# Mutating a minibinder against S-adenosylmethionine decarboxylase

The target was the S-adenosylmethionine decarboxylase proenzyme from Chloroflexota.

Target sequence: MTVQVNTLKLGEHFICDLSDCDRELLLDAERASELFTRAVDESGLTIVNKGFYKFNPHGFTCFLLLAESHASLHAWPEYGYCAIDLFTCNLSLDISPLVGRLQELFGAKHCSVYHLDRAAEVREPVLI

Starting binder sequence: MRASREELRRLNPYQLLAVLEEFSSELRRRLDEALKPLGADVSMIFLRASEDGVKIYVFYGGRSEVKGEVSDLLDEALEAVVRYVVEKVREEQ

The predicted pose of the binder on its target:
Amino acid sequence: MTVQVNTLKLGEHFICDLSDCDRELLLDAERASELFTRAVDESGLTIVNKGFYKFNPHGFTCFLLLAESHASLHAWPEYGYCAIDLFTCNLSLDISPLVGRLQELFGAKHCSVYHLDRAAEVREPVLI
Amino acid sequence: MRASREELRRLNPYQLLAVLEEFSSELRRRLDEALKPLGADVSMIFLRASEDGVKIYVFYGGRSEVKGEVSDLLDEALEAVVRYVVEKVREEQ
Repeated sequence: MTVQVNTLKLGEHFICDLSDCDRELLLDAERASELFTRAVDESGLTIVNKGFYKFNPHGFTCFLLLAESHASLHAWPEYGYCAIDLFTCNLSLDISPLVGRLQELFGAKHCSVYHLDRAAEVREPVLI
Repeated sequence: MRASREELRRLNPYQLLAVLEEFSSELRRRLDEALKPLGADVSMIFLRASEDGVKIYVFYGGRSEVKGEVSDLLDEALEAVVRYVVEKVREEQ
């Protein structure tokens, strides 16, 4: 086992934009939220709790509390746009299959994904 | 917005995201123009920043993928990525 002591990561942050989505799906907030929830679950992430809020006249937010952190979806049907945010402490996770699945389900013509490391260099645990 | 390798290393996460987003947006615009004659459509652009540079994944068609890496997000890097992706798409056709 090779250890890189000076590059310890505590988490990874994925920011995903889905563009030119199926607007009729985004207007059906309950269904769209369920599709998001199911895709996250099927990717092997453990969902602990869910928040969902439907805005007037349209749009919604879905937030999934995960054992590994969180995933969220904000939908703007009027722009055919979804903003997706995923933070995970599972450093072995390849997110591209999940994002590709979401792009397919939401009918997004375009998708952009940004991967940012969220870590301070952790020297050693503090003795308590 | 443009950033050298040294500038990228000094950005906080929000600044880094802004630079990545702008690079991705311009990359998509140029690829859309260059790939239109080839009948190819870009479905996903995935950018991963690290200390060594930026890994770039461009997905097109159903399951086709082009992978690259640049050390900075300057105009020369953008131009090189566009040329490389176009070359790979042509080779697959």

All structures and binding effects described here are computed estimates, and confirming them would take experiments.

## 1. L47V

The starting binder served as the first reference. Its L47, on the first strand, made backbone hydrogen bonds to target V113 and H115 and rested against target Y114. With L47V, computed binding went down sharply.

The model could not place this design reliably on the target, so there were no new contacts to read. One possibility is that the shorter valine could not fill the space beside Y114.

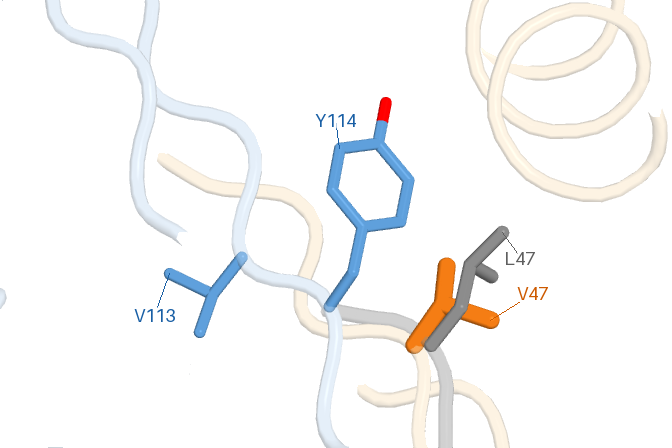
L47V near target V113 and Y114, with the old side chain in gray, the new one in orange and target residues in blue. Dashes in these pictures mark polar contacts in a single prediction; only those that persist from model to model count as bonds in the text.

## 2. S43G

S43G removed a side chain earlier on the same strand, where the binder's backbone hydrogen-bonded to target Q103 and C111. Predicted binding was about the same, and the reference stayed.

Glycine kept both bonds, which need no side chain. Elsewhere, binder R48 gained a salt bridge to target D117, while binder F46 lost touch with target S96.

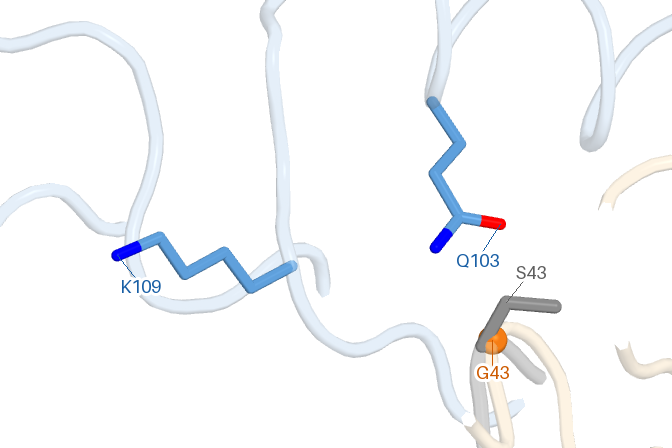
S43G beside target Q103 and K109.

## 3. F46D

Binder F46, also on the first strand, lay against target F14, I95, S96, V113 and H115. F46D traded its ring for a small, charged side chain. Computed binding hardly moved, and the mutation was not kept.

Aspartate touched V113 and hydrogen-bonded to H115. Binder R48 lost its own bond to H115, but also its closeness to the like-charged target K9. These changes may have offset the lost packing.

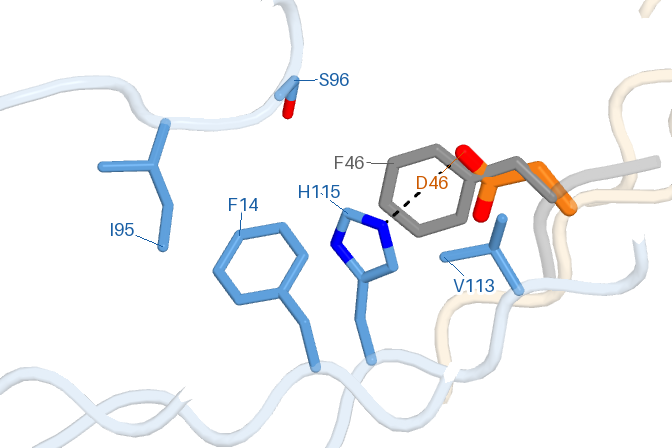
F46D among target F14, I95, S96, V113 and H115.

## 4. F46W

F46W offered a larger ring system to the same mostly hydrophobic patch. This design was predicted to bind far better and became the reference.

Tryptophan kept the contacts with target F14, S96, V113 and H115, reached V99 in place of I95, and hydrogen-bonded to H115. Binder M44 gave up its contact with V99, and binder R48 gained a salt bridge to target D117. Tryptophan probably suited the site by combining broad packing with a hydrogen bond, where phenylalanine and aspartate each supplied only one.

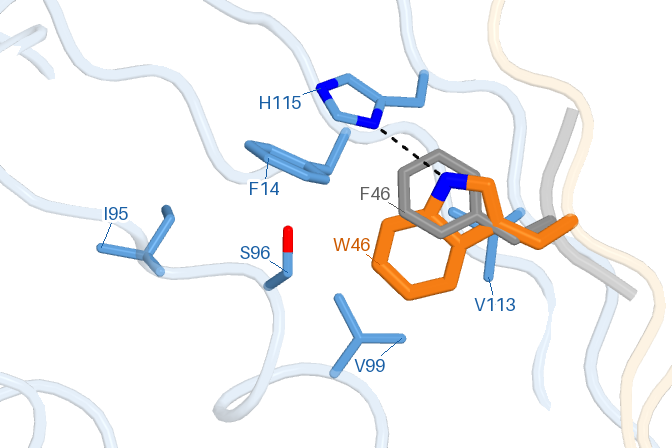
F46W with target F14, I95, S96, V99, V113 and H115.

## 5. L16Q

On the binder's second helix, L16 leaned against target L116. L16Q made that side chain polar. The mutation was predicted to destabilize the complex and was dropped.

Glutamine found no lasting partner on the target, which suggests that the hydrophobic contact between the two leucines had been useful.

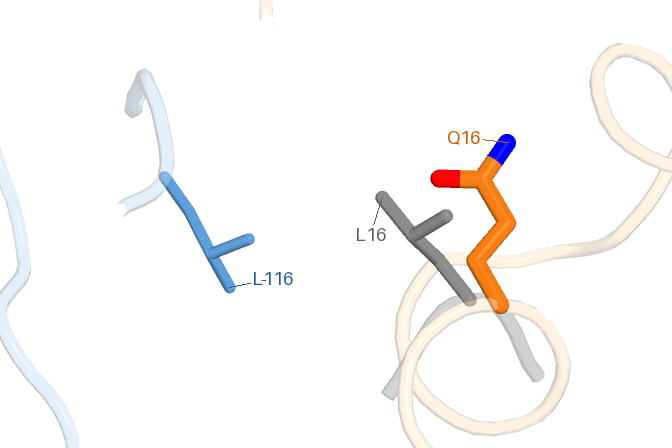
L16Q next to target L116.

## 6. S24N

Two turns along the helix, S24N lengthened a serine that touched target Y114 in the reference. Computed binding went up, and the design carrying F46W/S24N became the new reference.

Asparagine still lay against Y114 and hydrogen-bonded to both it and target S112. Its amide, able to donate and accept hydrogen bonds, apparently suited these two hydroxyl-bearing residues well enough to outweigh a lost bond between binder R28 and the backbone of target C111.

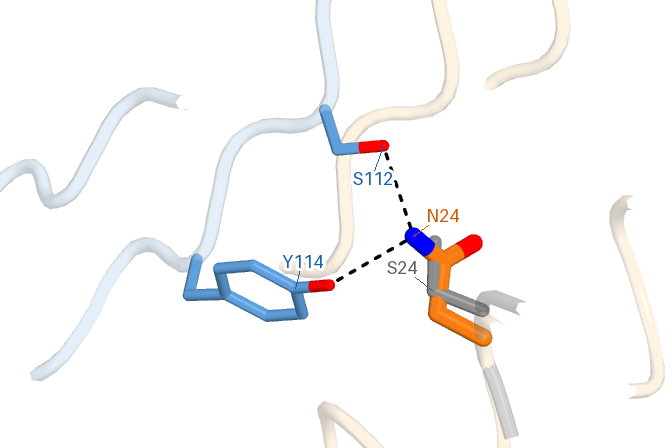
S24N facing target S112 and Y114.

## 7. K36A

K36A trimmed a lysine late in the binder's second helix that had no persistent contact with the target. The prediction was essentially unchanged, so the reference stood.

Alanine made no contact either, as expected of a position away from the interface.

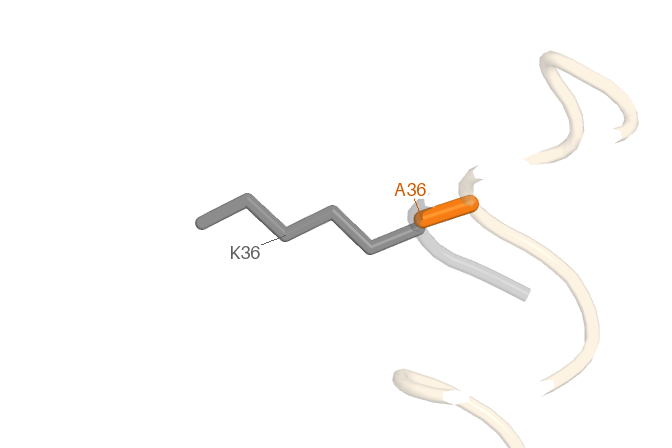
K36A, with no target residue near enough to draw.

## 8. R28A

Binder R28, on the same helix, lay against target H110 and hydrogen-bonded to it. R28A cut it back to a methyl group. The design was predicted to bind far worse and was discarded.

No dependable bound structure emerged. Alanine has neither arginine's reach nor its hydrogen-bond donors, so losing the link to H110 is a plausible cause.

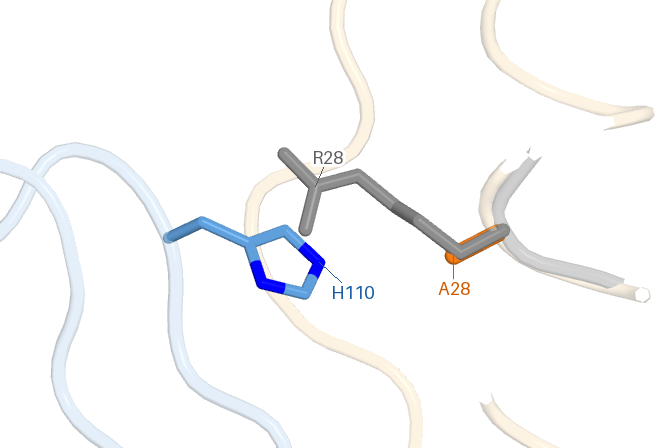
R28A laid onto the reference pose, beside target H110.

## 9. V66A

V66A shortened a valine on the binder's third strand that did not engage the target. Computed binding stayed roughly level, and valine was retained.

The alanine also remained out of contact, and the binder's modelled fold seemed to tolerate it.

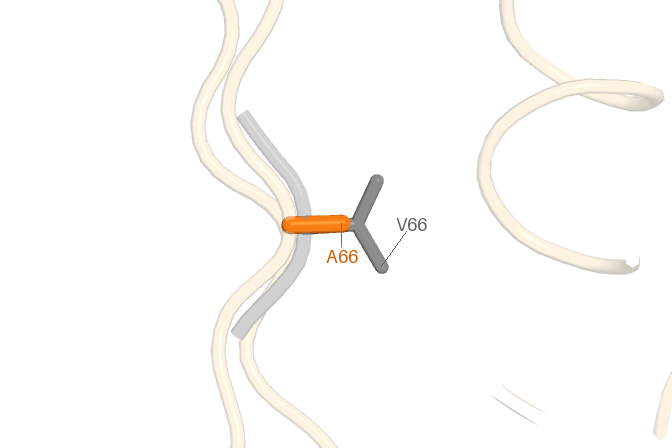
V66A, with no target residue within drawing range.

## 10. E21Q

Back on the second helix, binder E21 touched target Y114 and sat near the negative charge of target D17. E21Q neutralized it while keeping its shape. This made little difference to predicted binding and was not carried forward.

Glutamine preserved the Y114 contact and removed the pairing of like charges. That repulsion was presumably minor to begin with.

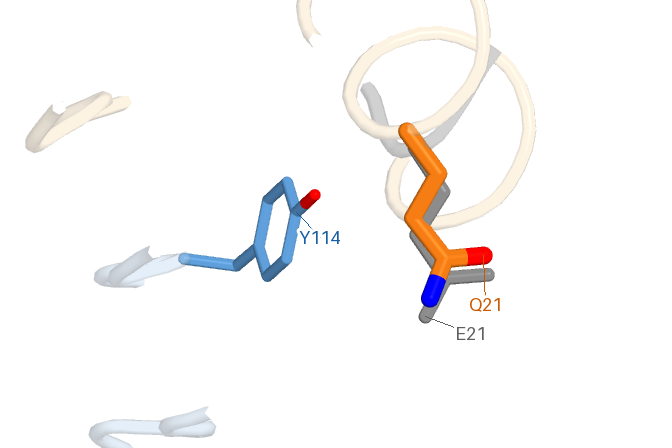
E21Q against target Y114.

## 11. S43V

S43V put a branched side chain where the binder's backbone bonded to target Q103 and C111. The design was predicted to bind worse, so serine stayed.

The C111 bond survived, but the Q103 bond disappeared, and binder M44 now touched Q103. Valine's branching close to the backbone may have disturbed the local geometry.

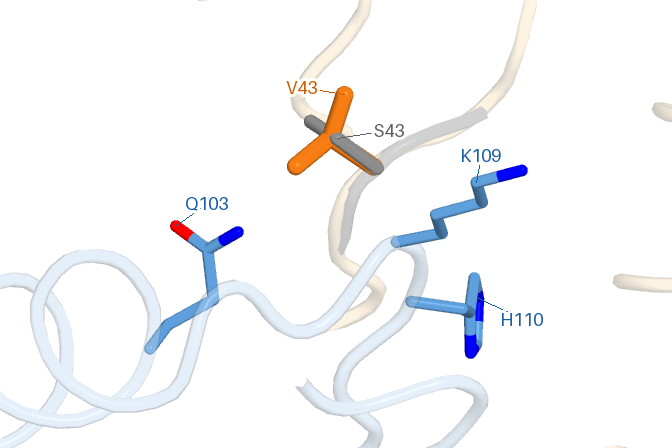
S43V near target Q103, K109 and H110.

## 12. R48D

Binder R48, on the first strand, touched target H115, hydrogen-bonded to its backbone and formed a salt bridge with target D117, though it also lay near the positive target K9. R48D reversed its charge. Computed binding went down, and the mutation was set aside.

Aspartate kept only the packing against H115. The salt bridge and hydrogen bond were probably worth more than any relief from K9.

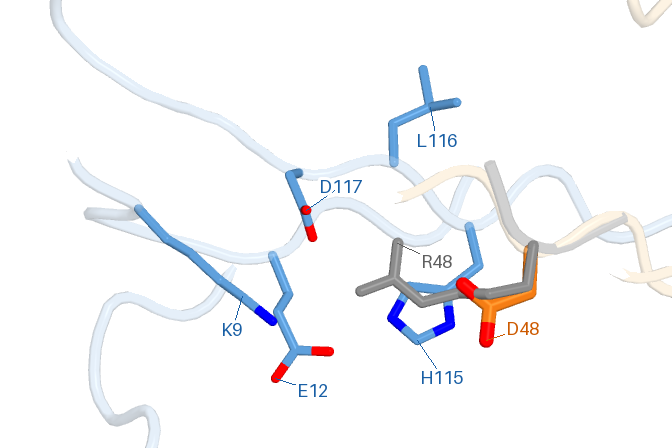
R48D with target K9, E12, H115, L116 and D117.

## 13. W46F

W46F restored the original phenylalanine, replacing a tryptophan that touched target F14, S96, V99, V113 and H115. The reversal was predicted to destabilize the complex, and the reference held.

Phenylalanine met F14, I95, V113 and H115 but made no hydrogen bond to H115. Binder R48 also lost its bonds to the H115 backbone and target D117. This agreed with design 4 and suggested that tryptophan's advantage persisted alongside binder N24.

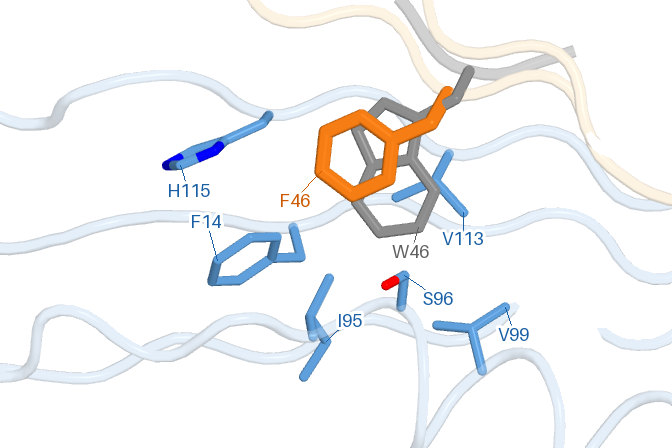
W46F among target F14, I95, S96, V99, V113 and H115.

## 14. L20K

L20 was one of several residues on the binder's second helix gathered around target Y114. L20K introduced a positive charge there. Computed binding fell steeply, and leucine was kept.

The model did not settle on a trustworthy pose. A likely explanation is the cost of burying a charge where a hydrophobic side chain had covered the tyrosine.

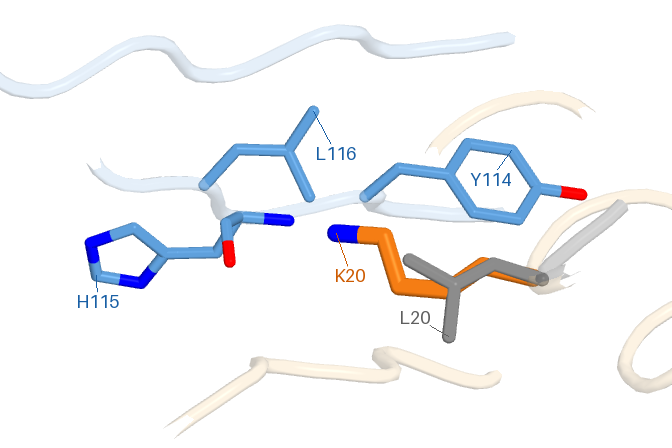
L20K laid onto the reference pose, near target Y114, H115 and L116.

## 15. N24Y

N24Y placed an aromatic ring where the binder's asparagine hydrogen-bonded to target S112 and Y114. Predicted to bind worse, this design did not replace the reference.

Tyrosine touched both residues but bonded to neither. Binder R28 also lost its hydrogen bond to target H110, which bonded to binder D41 instead. Extra bulk seemed a poor substitute for well-placed polar groups.

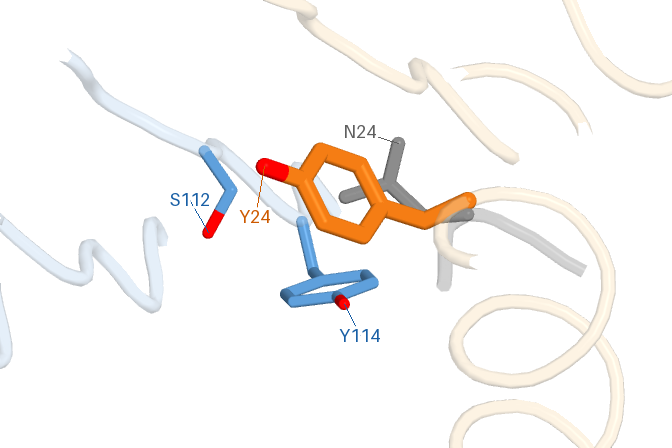
N24Y beside target S112 and Y114.

## 16. W46L

W46L put a smaller, nonaromatic side chain on the target patch formed by F14, S96, V99, V113 and H115. Computed binding went down, and tryptophan stayed.

Leucine reached only V113. Binder M44 regained target V99, while binder R48 lost its bond to the H115 backbone. Hydrophobicity alone appeared insufficient: leucine packed as sparsely as aspartate had, without that residue's hydrogen bond.

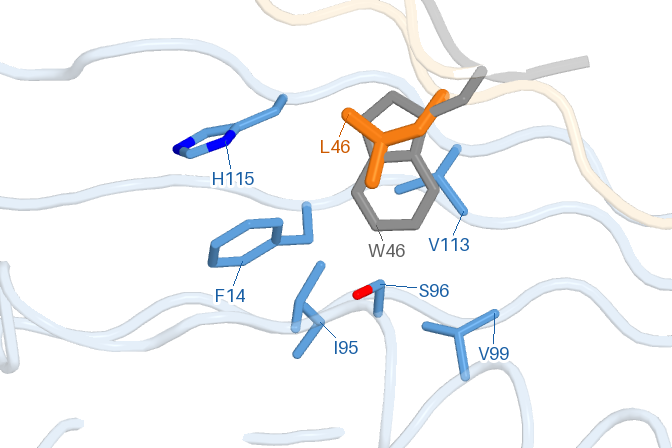
W46L with target F14, I95, S96, V99, V113 and H115.

## 17. L47N

L47N gave a polar side chain of similar size to the binder residue that paired with target V113 and H115 and touched Y114. It was predicted to destabilize the complex and was left behind.

Asparagine kept all those contacts and added a hydrogen bond to the V113 backbone, so the contacts alone do not explain the result. Stripping water from its amide may have been costly.

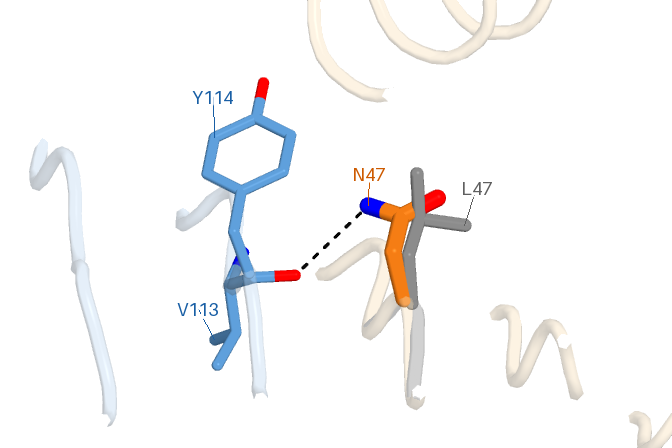
L47N next to target V113 and Y114.

## 18. S43W

S43W installed the largest side chain in place of the binder serine whose backbone bonded to target Q103 and C111. The design was predicted to bind about as well as the reference, which was retained.

Tryptophan kept the C111 bond and lay against Q103 instead of bonding to it. Binder M44 also touched Q103, and binder R48 lost its bond to the target H115 backbone. Tryptophan's own packing on Q103, which valine lacked, may have made up for the losses.

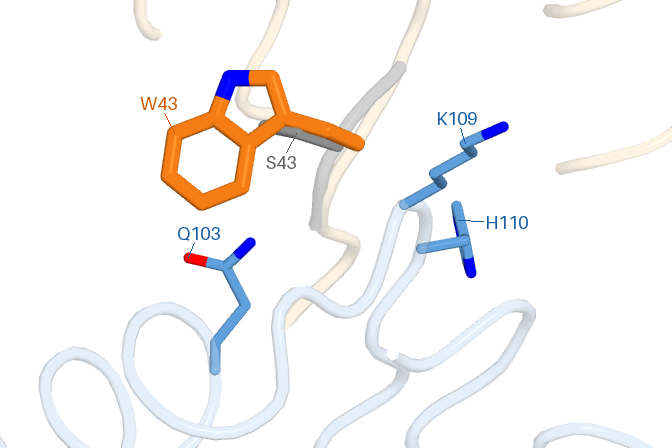
S43W near target Q103, K109 and H110.

## 19. L16A

L16A shortened the binder leucine that rested on target L116. Computed binding dropped a long way, and the mutation was rejected.

Alanine held no steady contact with the target, and binder R48 lost its bond to the target H115 backbone. Together with L16Q, this suggested that the position needs both reach and hydrophobic character.

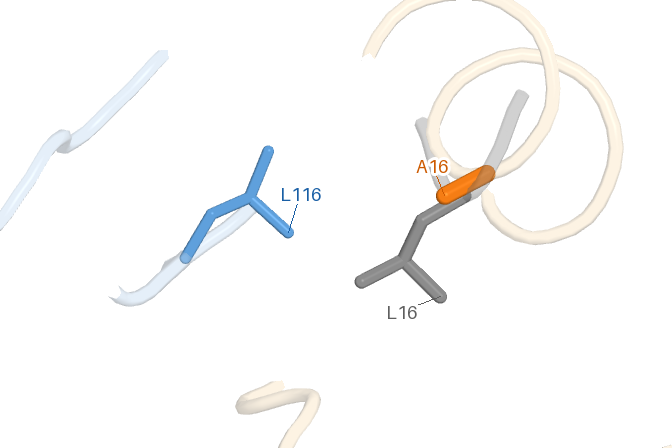
L16A beside target L116.

## The final design

The best design was the sixth, carrying F46W/S24N. It was predicted to bind far better than the starting binder, with a confidently modelled interface.

Final sequence: MRASREELRRLNPYQLLAVLEEFNSELRRRLDEALKPLGADVSMIWLRASEDGVKIYVFYGGRSEVKGEVSDLLDEALEAVVRYVVEKVREEQ

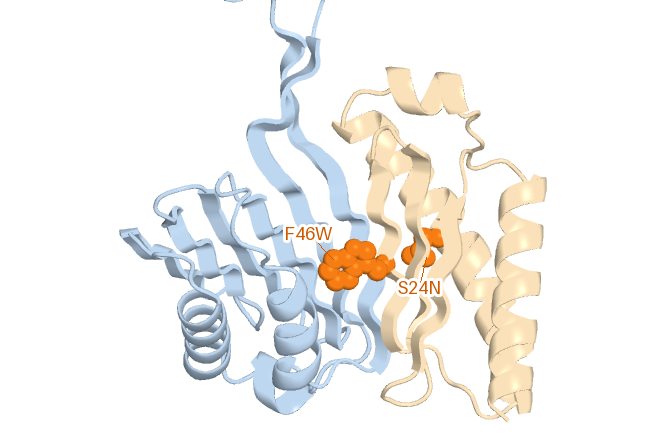
The final complex, with the target in pale blue, the binder in pale orange and the F46W/S24N side chains as orange spheres.

## What this target wants from a binder

The predictions favored a binder strand, spanning positions 43 to 49, whose backbone paired with target C111, V113 and H115. On that strand, tryptophan did best at 46, covering the patch around target F14 and V99 while hydrogen-bonding to H115. Leucine was preferred at 47, against target Y114, and arginine at 48, within reach of target D117.

They also favored a helix laid over target Y114 and its neighbors. It called for leucines at binder positions 16 and 20 to meet target L116 and Y114, asparagine at 24 to bond with target S112 and Y114, and arginine at 28 to reach target H110.

By the same predictions, the things to avoid in the binder were polar or charged replacements at 16, 20 and 47, shorter side chains at 16, 28, 46 and 47, tyrosine at 24, aspartate at 48 and valine at 43. Glycine and tryptophan were tolerated at 43, as were E21Q, K36A and V66A, but none brought a clear computed gain.